# Fitting a nanobody to the PH domain of opy1

The surface this nanobody covers is a stretch of β-strands and adjoining loops on the pleckstrin homology (PH) domain of opy1, from *Schizosaccharomyces pombe*. It mixes aromatic, aliphatic and charged side chains. All structures and changes in binding described here are computed, and none has been checked by experiment.

Target: RVLKSGWLIKKGHATSTKKQLWAVLRRDQLSFYKDEKEYKTKFIFPTQDISAVAYYKEKSPKTFFLYLNEKIIRLIATSNEDAEEWVHVLRSTTG

Starting nanobody: EVQLVESGGGLVQPGGSLRLSCAASGGTFSDGVTGWFRQAPGKEREFVAAILLSSGITAYADSVKGRFTISADNSKNTAYLQMNSLKPEDTAVYYCAKENSYWDLDWGQGTLVTVSS

This is the structural model for those sequences.
Amino acid sequence: RVLKSGWLIKKGHATSTKKQLWAVLRRDQLSFYKDEKEYKTKFIFPTQDISAVAYYKEKSPKTFFLYLNEKIIRLIATSNEDAEEWVHVLRSTTG
Amino acid sequence: EVQLVESGGGLVQPGGSLRLSCAASGGTFSDGVTGWFRQAPGKEREFVAAILLSSGITAYADSVKGRFTISADNSKNTAYLQMNSLKPEDTAVYYCAKENSYWDLDWGQGTLVTVSS
Repeated sequence: RVLKSGWLIKKGHATSTKKQLWAVLRRDQLSFYKDEKEYKTKFIFPTQDISAVAYYKEKSPKTFFLYLNEKIIRLIATSNEDAEEWVHVLRSTTG
Repeated sequence: EVQLVESGGGLVQPGGSLRLSCAASGGTFSDGVTGWFRQAPGKEREFVAAILLSSGITAYADSVKGRFTISADNSKNTAYLQMNSLKPEDTAVYYCAKENSYWDLDWGQGTLVTVSS
């Protein structure tokens, strides 16, 4: 069962490279695909591996962070409202 | 490649405090995320705290929230983890980590923190 899906931009730290990915959140995993057809998975993270979700709307609009055991993932939503929805559902699922 | 060196670990009694430092060499911190992770014996490494240097956004694991504070001094290329109200379960090797350009982390060597009577 899909809890939330939508386009997110995954941004690398020291490069201008940004990758738009179709993200799908289920109760047990967060998956990223090339497009909404979901034929090929680019990244999968078990939701239990997400230790923290950070969003400071005023300092970093649209952008939220996922902190995992050995990874830090920076994601840009389509709007502040979309970011708030992602953060809410991620915190409810990983908490 | 930035080299990270942790310091400040040691033995402390429960309820005590320690301040860890993470100094960067061979480069500068620049923008990006710097953080602390820890690994207790026989357990997997876990996230502790992180700071986004450009904005000051911080994040903490639930187990340390309210007790630990991450900060950074860009003029000294150093990040800090202030650990207060330490508990035996905080015993671990603490690693400093910094985001690199390939969606991965550069790691320090670790500094041991032991919280024991």

Residues are numbered sequentially along each chain, without an antibody numbering scheme. Each mutant is built on and compared with the incumbent, the best design so far.

## 1. T58F/E99L

Binder T58, in CDR2, hydrogen-bonds through its backbone to target Y56, while E99, in CDR3, rests against target H13 and forms a salt bridge with R74. What happens when both become hydrophobic?

Computed binding drops sharply, and the mutant has no reliable placement. Leucine cannot pair with R74, a plausible cost, although F58 may contribute.

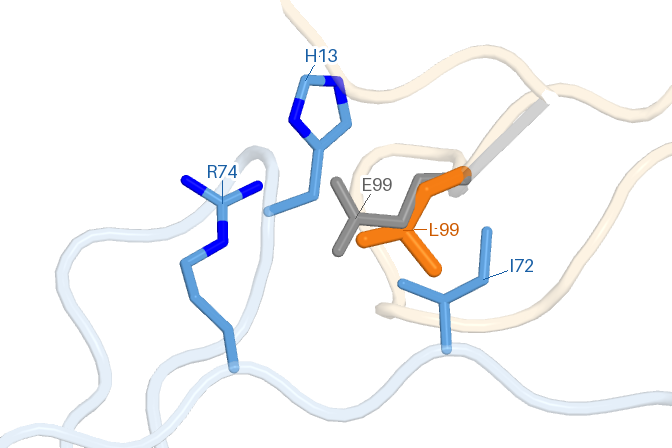
E99L, overlaid on the earlier pose near target H13, I72 and R74, with the old side chain gray, the new one orange and target residues blue. Only one of the repeated predictions is pictured each time, with dashes for its possible hydrogen bonds; a bond that most other predictions lack is treated as absent in the text.

## 2. S101M

Binder S101, in CDR3, has no lasting contact with the target. What does a longer, nonpolar side chain do here?

Computed binding stays about level, so serine remains. Methionine reaches target A14, but touching so small a side chain probably buries little surface.

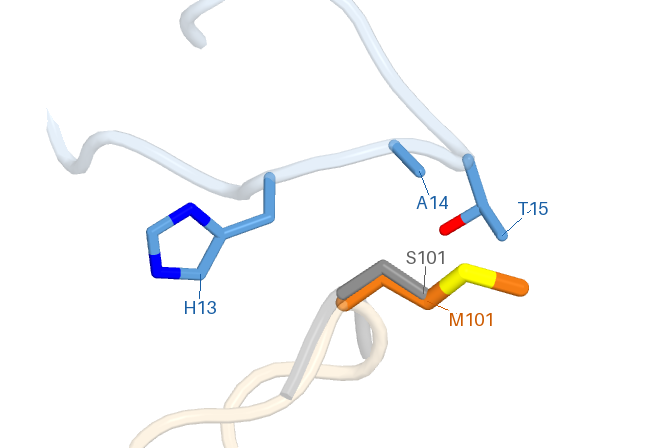
S101M beside target H13, A14 and T15.

## 3. N100P

Binder N100, in CDR3, only grazes target H13. How does proline fare in its place?

Computed binding goes down, and the complex becomes uncertain. With so little contact to lose, the likelier cause is proline's restriction of the loop backbone.

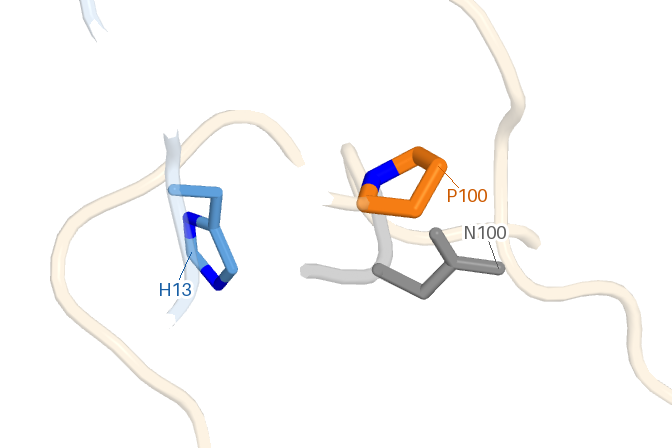
N100P near target H13.

## 4. K98G/N100I

Binder K98 and N100 both brush target H13 from CDR3. What follows from removing one side chain and making the other branched and nonpolar?

Computed binding falls steeply, with no dependable pose. The faint original contacts do not explain this. Glycine may loosen the loop, but neither replacement is tested alone.

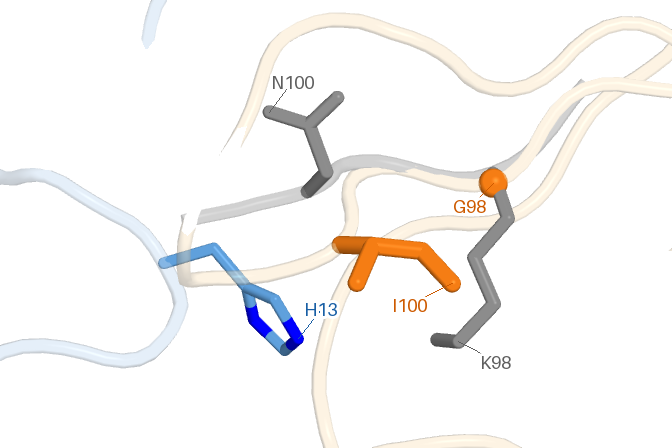
K98G/N100I, overlaid on the earlier pose near target H13.

## 5. G32S/L105Y

Binder G32, in CDR1, lies at the edge of target H13 and R74, and L105, in CDR3, leans on target I72. What if both grow and gain a hydroxyl?

Computed binding goes far down, and the model cannot settle on a complex. Tyrosine may be too bulky beside I72, though this pair cannot separate its effect from serine's.

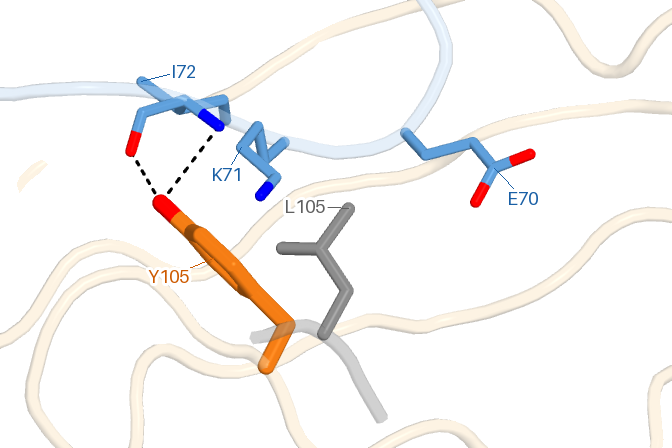
L105Y beside target E70, K71 and I72.

## 6. V33W/S101N

Binder V33, in CDR1, sits against target F65 and I72, whereas S101 has no regular partner. How do tryptophan and asparagine compare?

The result is a large fall in computed binding, with no trustworthy pose. Crowding by tryptophan is the natural suspect, since valine already meets the target, but asparagine is not cleared.

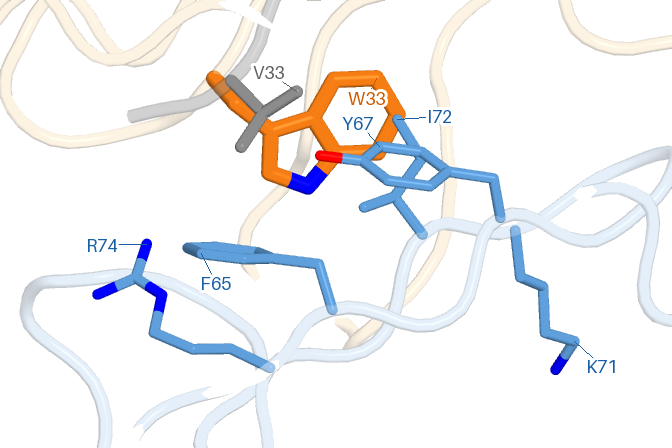
V33W among target F65, Y67, K71, I72 and R74.

## 7. V33F

This time only binder V33 changes. How does a single aromatic ring suit its place against target F65 and I72?

Computed binding goes down heavily, again without a credible pose. The site appears to fit a compact hydrophobic group and lack room for a ring, which would also account for the tryptophan mutant. The starting design is still the incumbent.

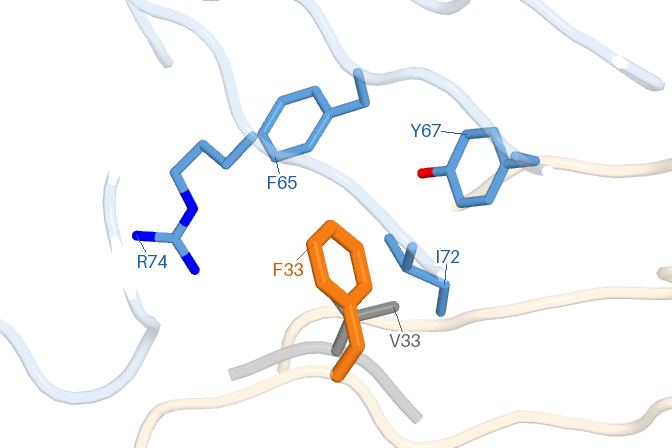
V33F among target F65, Y67, I72 and R74.

## 8. G32A

Binder G32 makes only glancing contact with target H13 and R74. What difference does a methyl group make?

Computed binding goes up, and this mutant becomes the incumbent. Alanine itself just grazes R74, but binder D31 gains a salt bridge and a backbone hydrogen bond to that arginine, and binder W103 also reaches it. Binder F37 loses contact with target I72, and T58 loses its bond to Y56. Alanine probably acts indirectly, steadying CDR1 so that D31 faces R74.

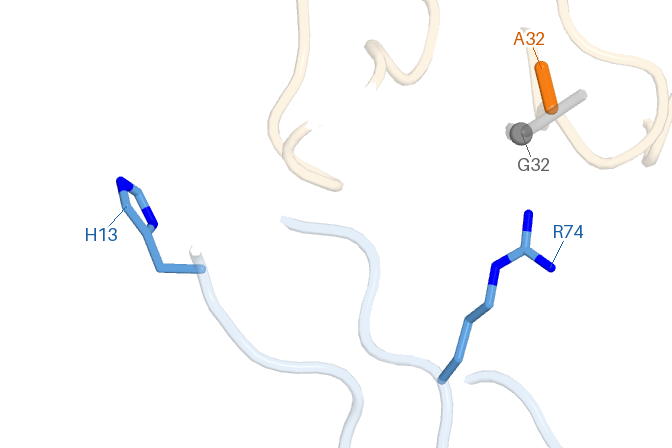
G32A near target H13 and R74.

## 9. S101D

Binder S101 still lacks a steady partner. What does a carboxylate do at this position?

Computed binding is essentially unchanged, and the replacement is not kept. D101 hydrogen-bonds to the backbone of target A14, binder E99 engages H13, and F37 regains I72, while W103 leaves R74. That loss, or the cost of stripping water from a charge, may offset the gains.

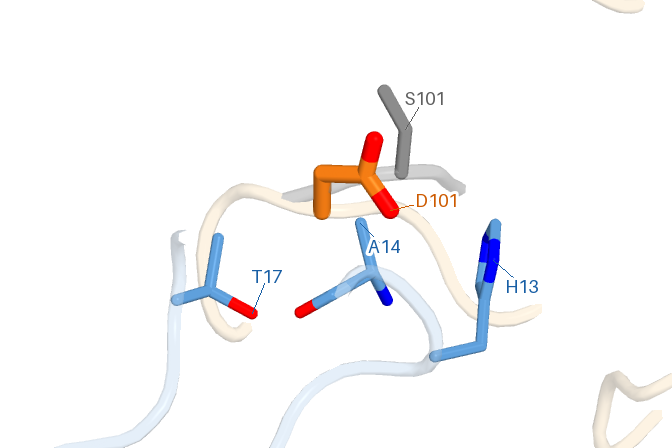
S101D near target H13, A14 and T17, with the old binder overlaid on the new pose.

## 10. W103Q

In the incumbent, binder W103 of CDR3 lies against target K11 and R74. What happens when glutamine replaces the large ring?

Computed binding holds about steady, and tryptophan stays. Glutamine touches target K11 and G12, while binder E44 loses a hydrogen bond to target N69. In this arrangement, the ring seems to offer little that a polar side chain cannot.

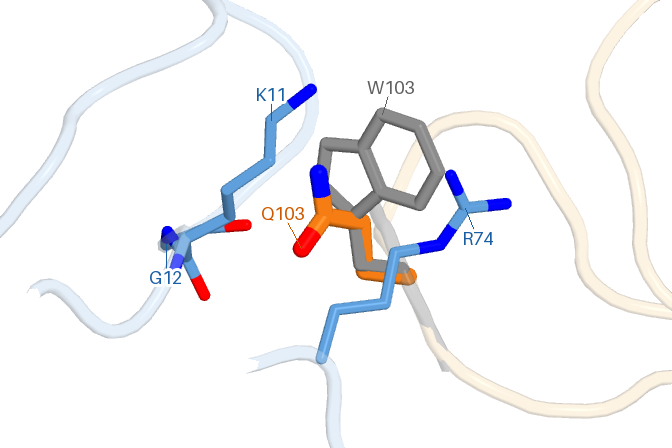
W103Q near target K11, G12 and R74.

## 11. L52Y/S101D

Binder L52, in CDR2, now only skims target F65 and R74, and S101 remains unpartnered. How do tyrosine and aspartate fare together?

Computed binding rises, and both replacements enter the incumbent. Y52 rests against F65 and R74, and D101 hydrogen-bonds to the backbone of target H13 and A14. Binder A32 and E99 engage H13 and F37 returns to I72, though W103 leaves R74. Because S101D alone was neutral, the gain likely comes from the ring filling space beside F65, by itself or in concert with aspartate.

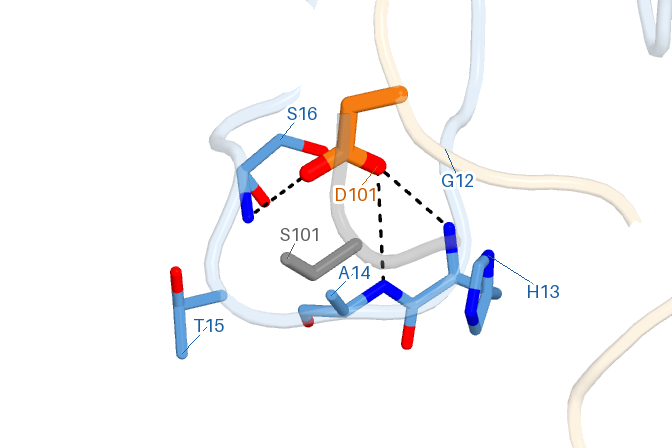
S101D along target G12, H13, A14, T15 and S16, with the old binder overlaid on the new pose.

## 12. Y52H/L105P

Binder Y52 contacts target F65 and R74, and L105 contacts K71 and I72. What comes of a smaller ring at the first position and proline at the second?

Computed binding climbs sharply, giving a new incumbent. H52 keeps only F65, and P105 lightly brushes target E70, K71 and I72. Binder E99 gains I72, D101 gains G12, and S55 shifts from target K59 to Y56. Both replaced positions touch less than before, so a better-seated CDR3, perhaps shaped by proline, is a possible explanation. Neither replacement can be credited alone.

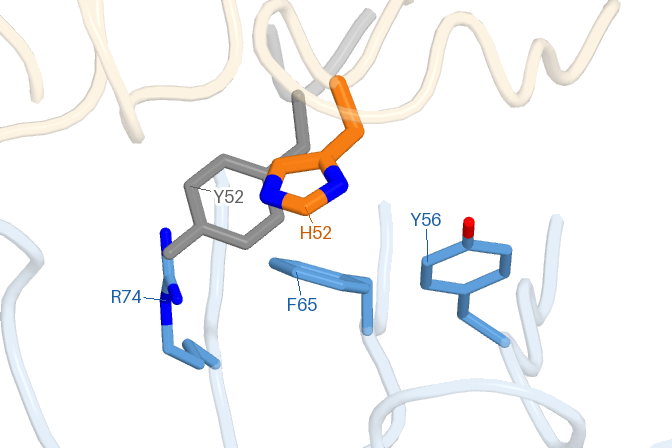
Y52H near target Y56, F65 and R74.

## 13. N100T

Binder N100 sits at the fringe of target G12 and H13. How does another small polar residue compare?

Computed binding shows no real change, so asparagine is retained. Threonine makes the same faint contacts, while binder S55 leaves target Y56 and, with I57, meets K59. Position 100 probably matters more for loop shape than for contact.

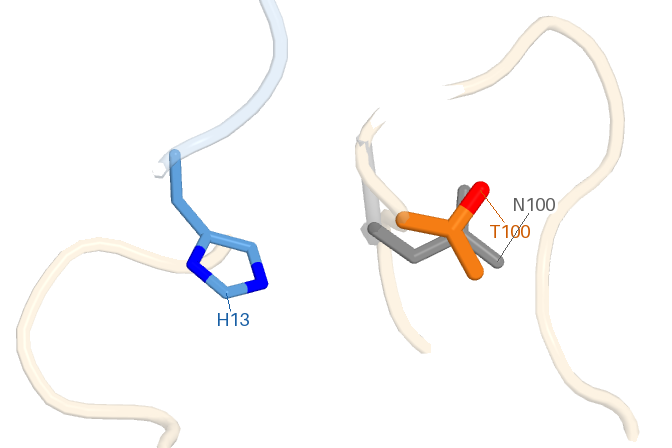
N100T near target H13.

## 14. A50W/N100L

Binder A50, in CDR2, lies against target Y67, and N100 skims G12 and H13. What do two larger hydrophobic residues do?

Computed binding goes down by a wide margin, leaving no convincing pose. If even alanine reaches Y67, tryptophan probably has no room, although leucine may share responsibility.

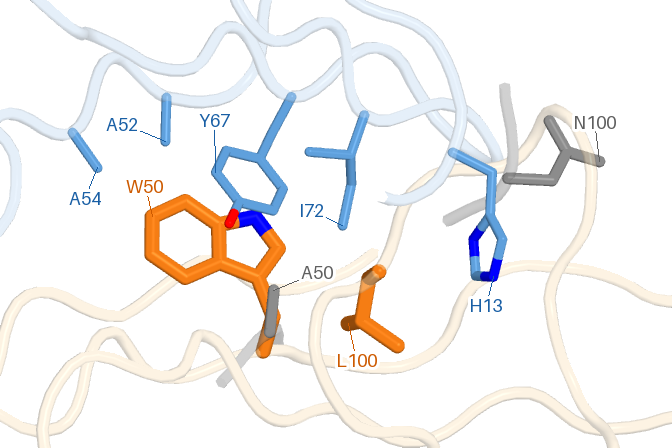
A50W/N100L with target H13, A52, A54, Y67 and I72.

## 15. W103Y/P105K

In the current incumbent, binder W103 nestles among target K10, L21, F32, F43, F45 and I73, while P105 brushes E70, K71 and I72. How do tyrosine and lysine serve instead?

Computed binding plunges. Y103 touches only target K71, and K105 finds no stable partner. Binder A32 loses its contact with target H13, and E99 its backbone bond to that residue. Leaving the largely hydrophobic pocket is a likely cost, one that W103Q did not face because tryptophan then sat elsewhere. Lysine could also disturb the loop or repel K71.

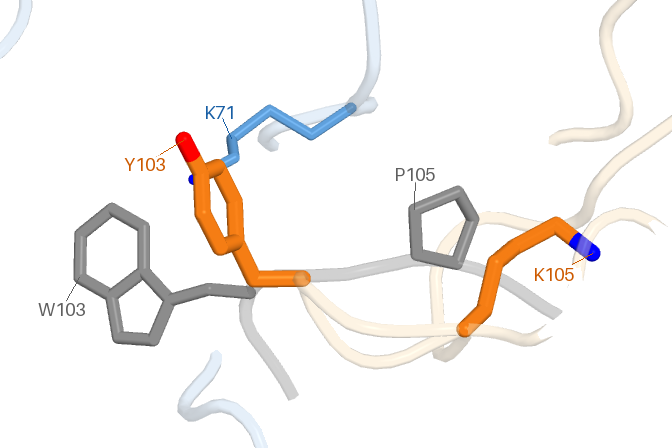
W103Y/P105K near target K71, with the old binder overlaid on the new pose.

## 16. A32S

Binder A32 rests against target H13. What does adding a hydroxyl change?

Computed binding stays about the same, and alanine is kept. Serine preserves the H13 contact, so either small side chain seems adequate. This points toward tyrosine as the trouble in G32S/L105Y, though the background differs.

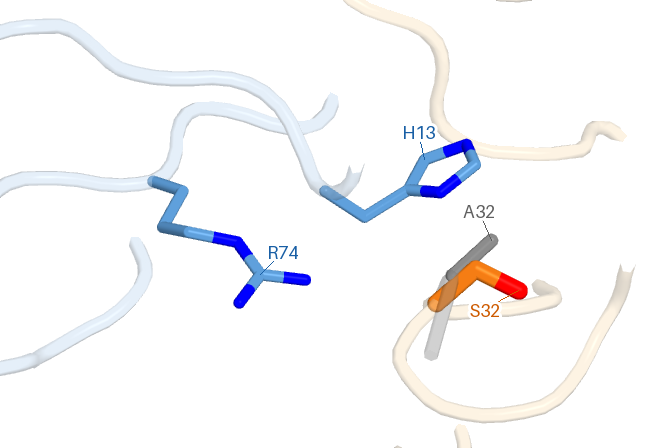
A32S near target H13 and R74.

## The resulting design

The best design is mutant 12, which carries G32A/L52H/S101D/L105P relative to the start. Its computed binding is far higher, and its interface is predicted with confidence.

Final nanobody: EVQLVESGGGLVQPGGSLRLSCAASGGTFSDAVTGWFRQAPGKEREFVAAIHLSSGITAYADSVKGRFTISADNSKNTAYLQMNSLKPEDTAVYYCAKENDYWDPDWGQGTLVTVSS

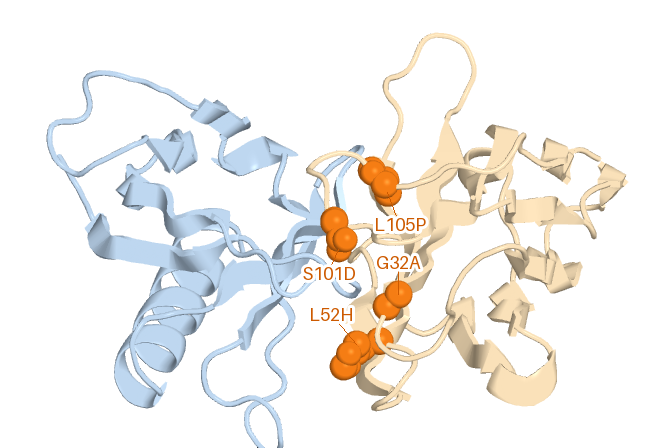
The final complex, with the target pale blue, the binder pale orange and side chains that differ from the start as orange spheres.

## What this target wants

The predictions favor close, compact packing on target F65, Y67 and I72. Valine at binder 33 and alanine at 50 supply it, flanked by F37, F47 and a ring at 52. In the final pose, binder W103 occupies a second hydrophobic site, lined by target L21, F32, F43, F45 and I73.

Around these patches, the models favor acidic side chains: binder D31 and E99 pair with target R74, and D104 with K71. Binder D101 bonds to the backbone of target H13 and A14, though it brings no predicted gain alone. A small side chain at 32 and proline at 105, the latter tested only alongside H52, may help shape the loops.

The predictions argue most directly against a ring at binder 33 and proline at 100. Paired replacements also suggest avoiding bulk at 50, tyrosine or lysine at 105, glycine at 98, and the loss of E99 or of W103 once it is seated in its pocket.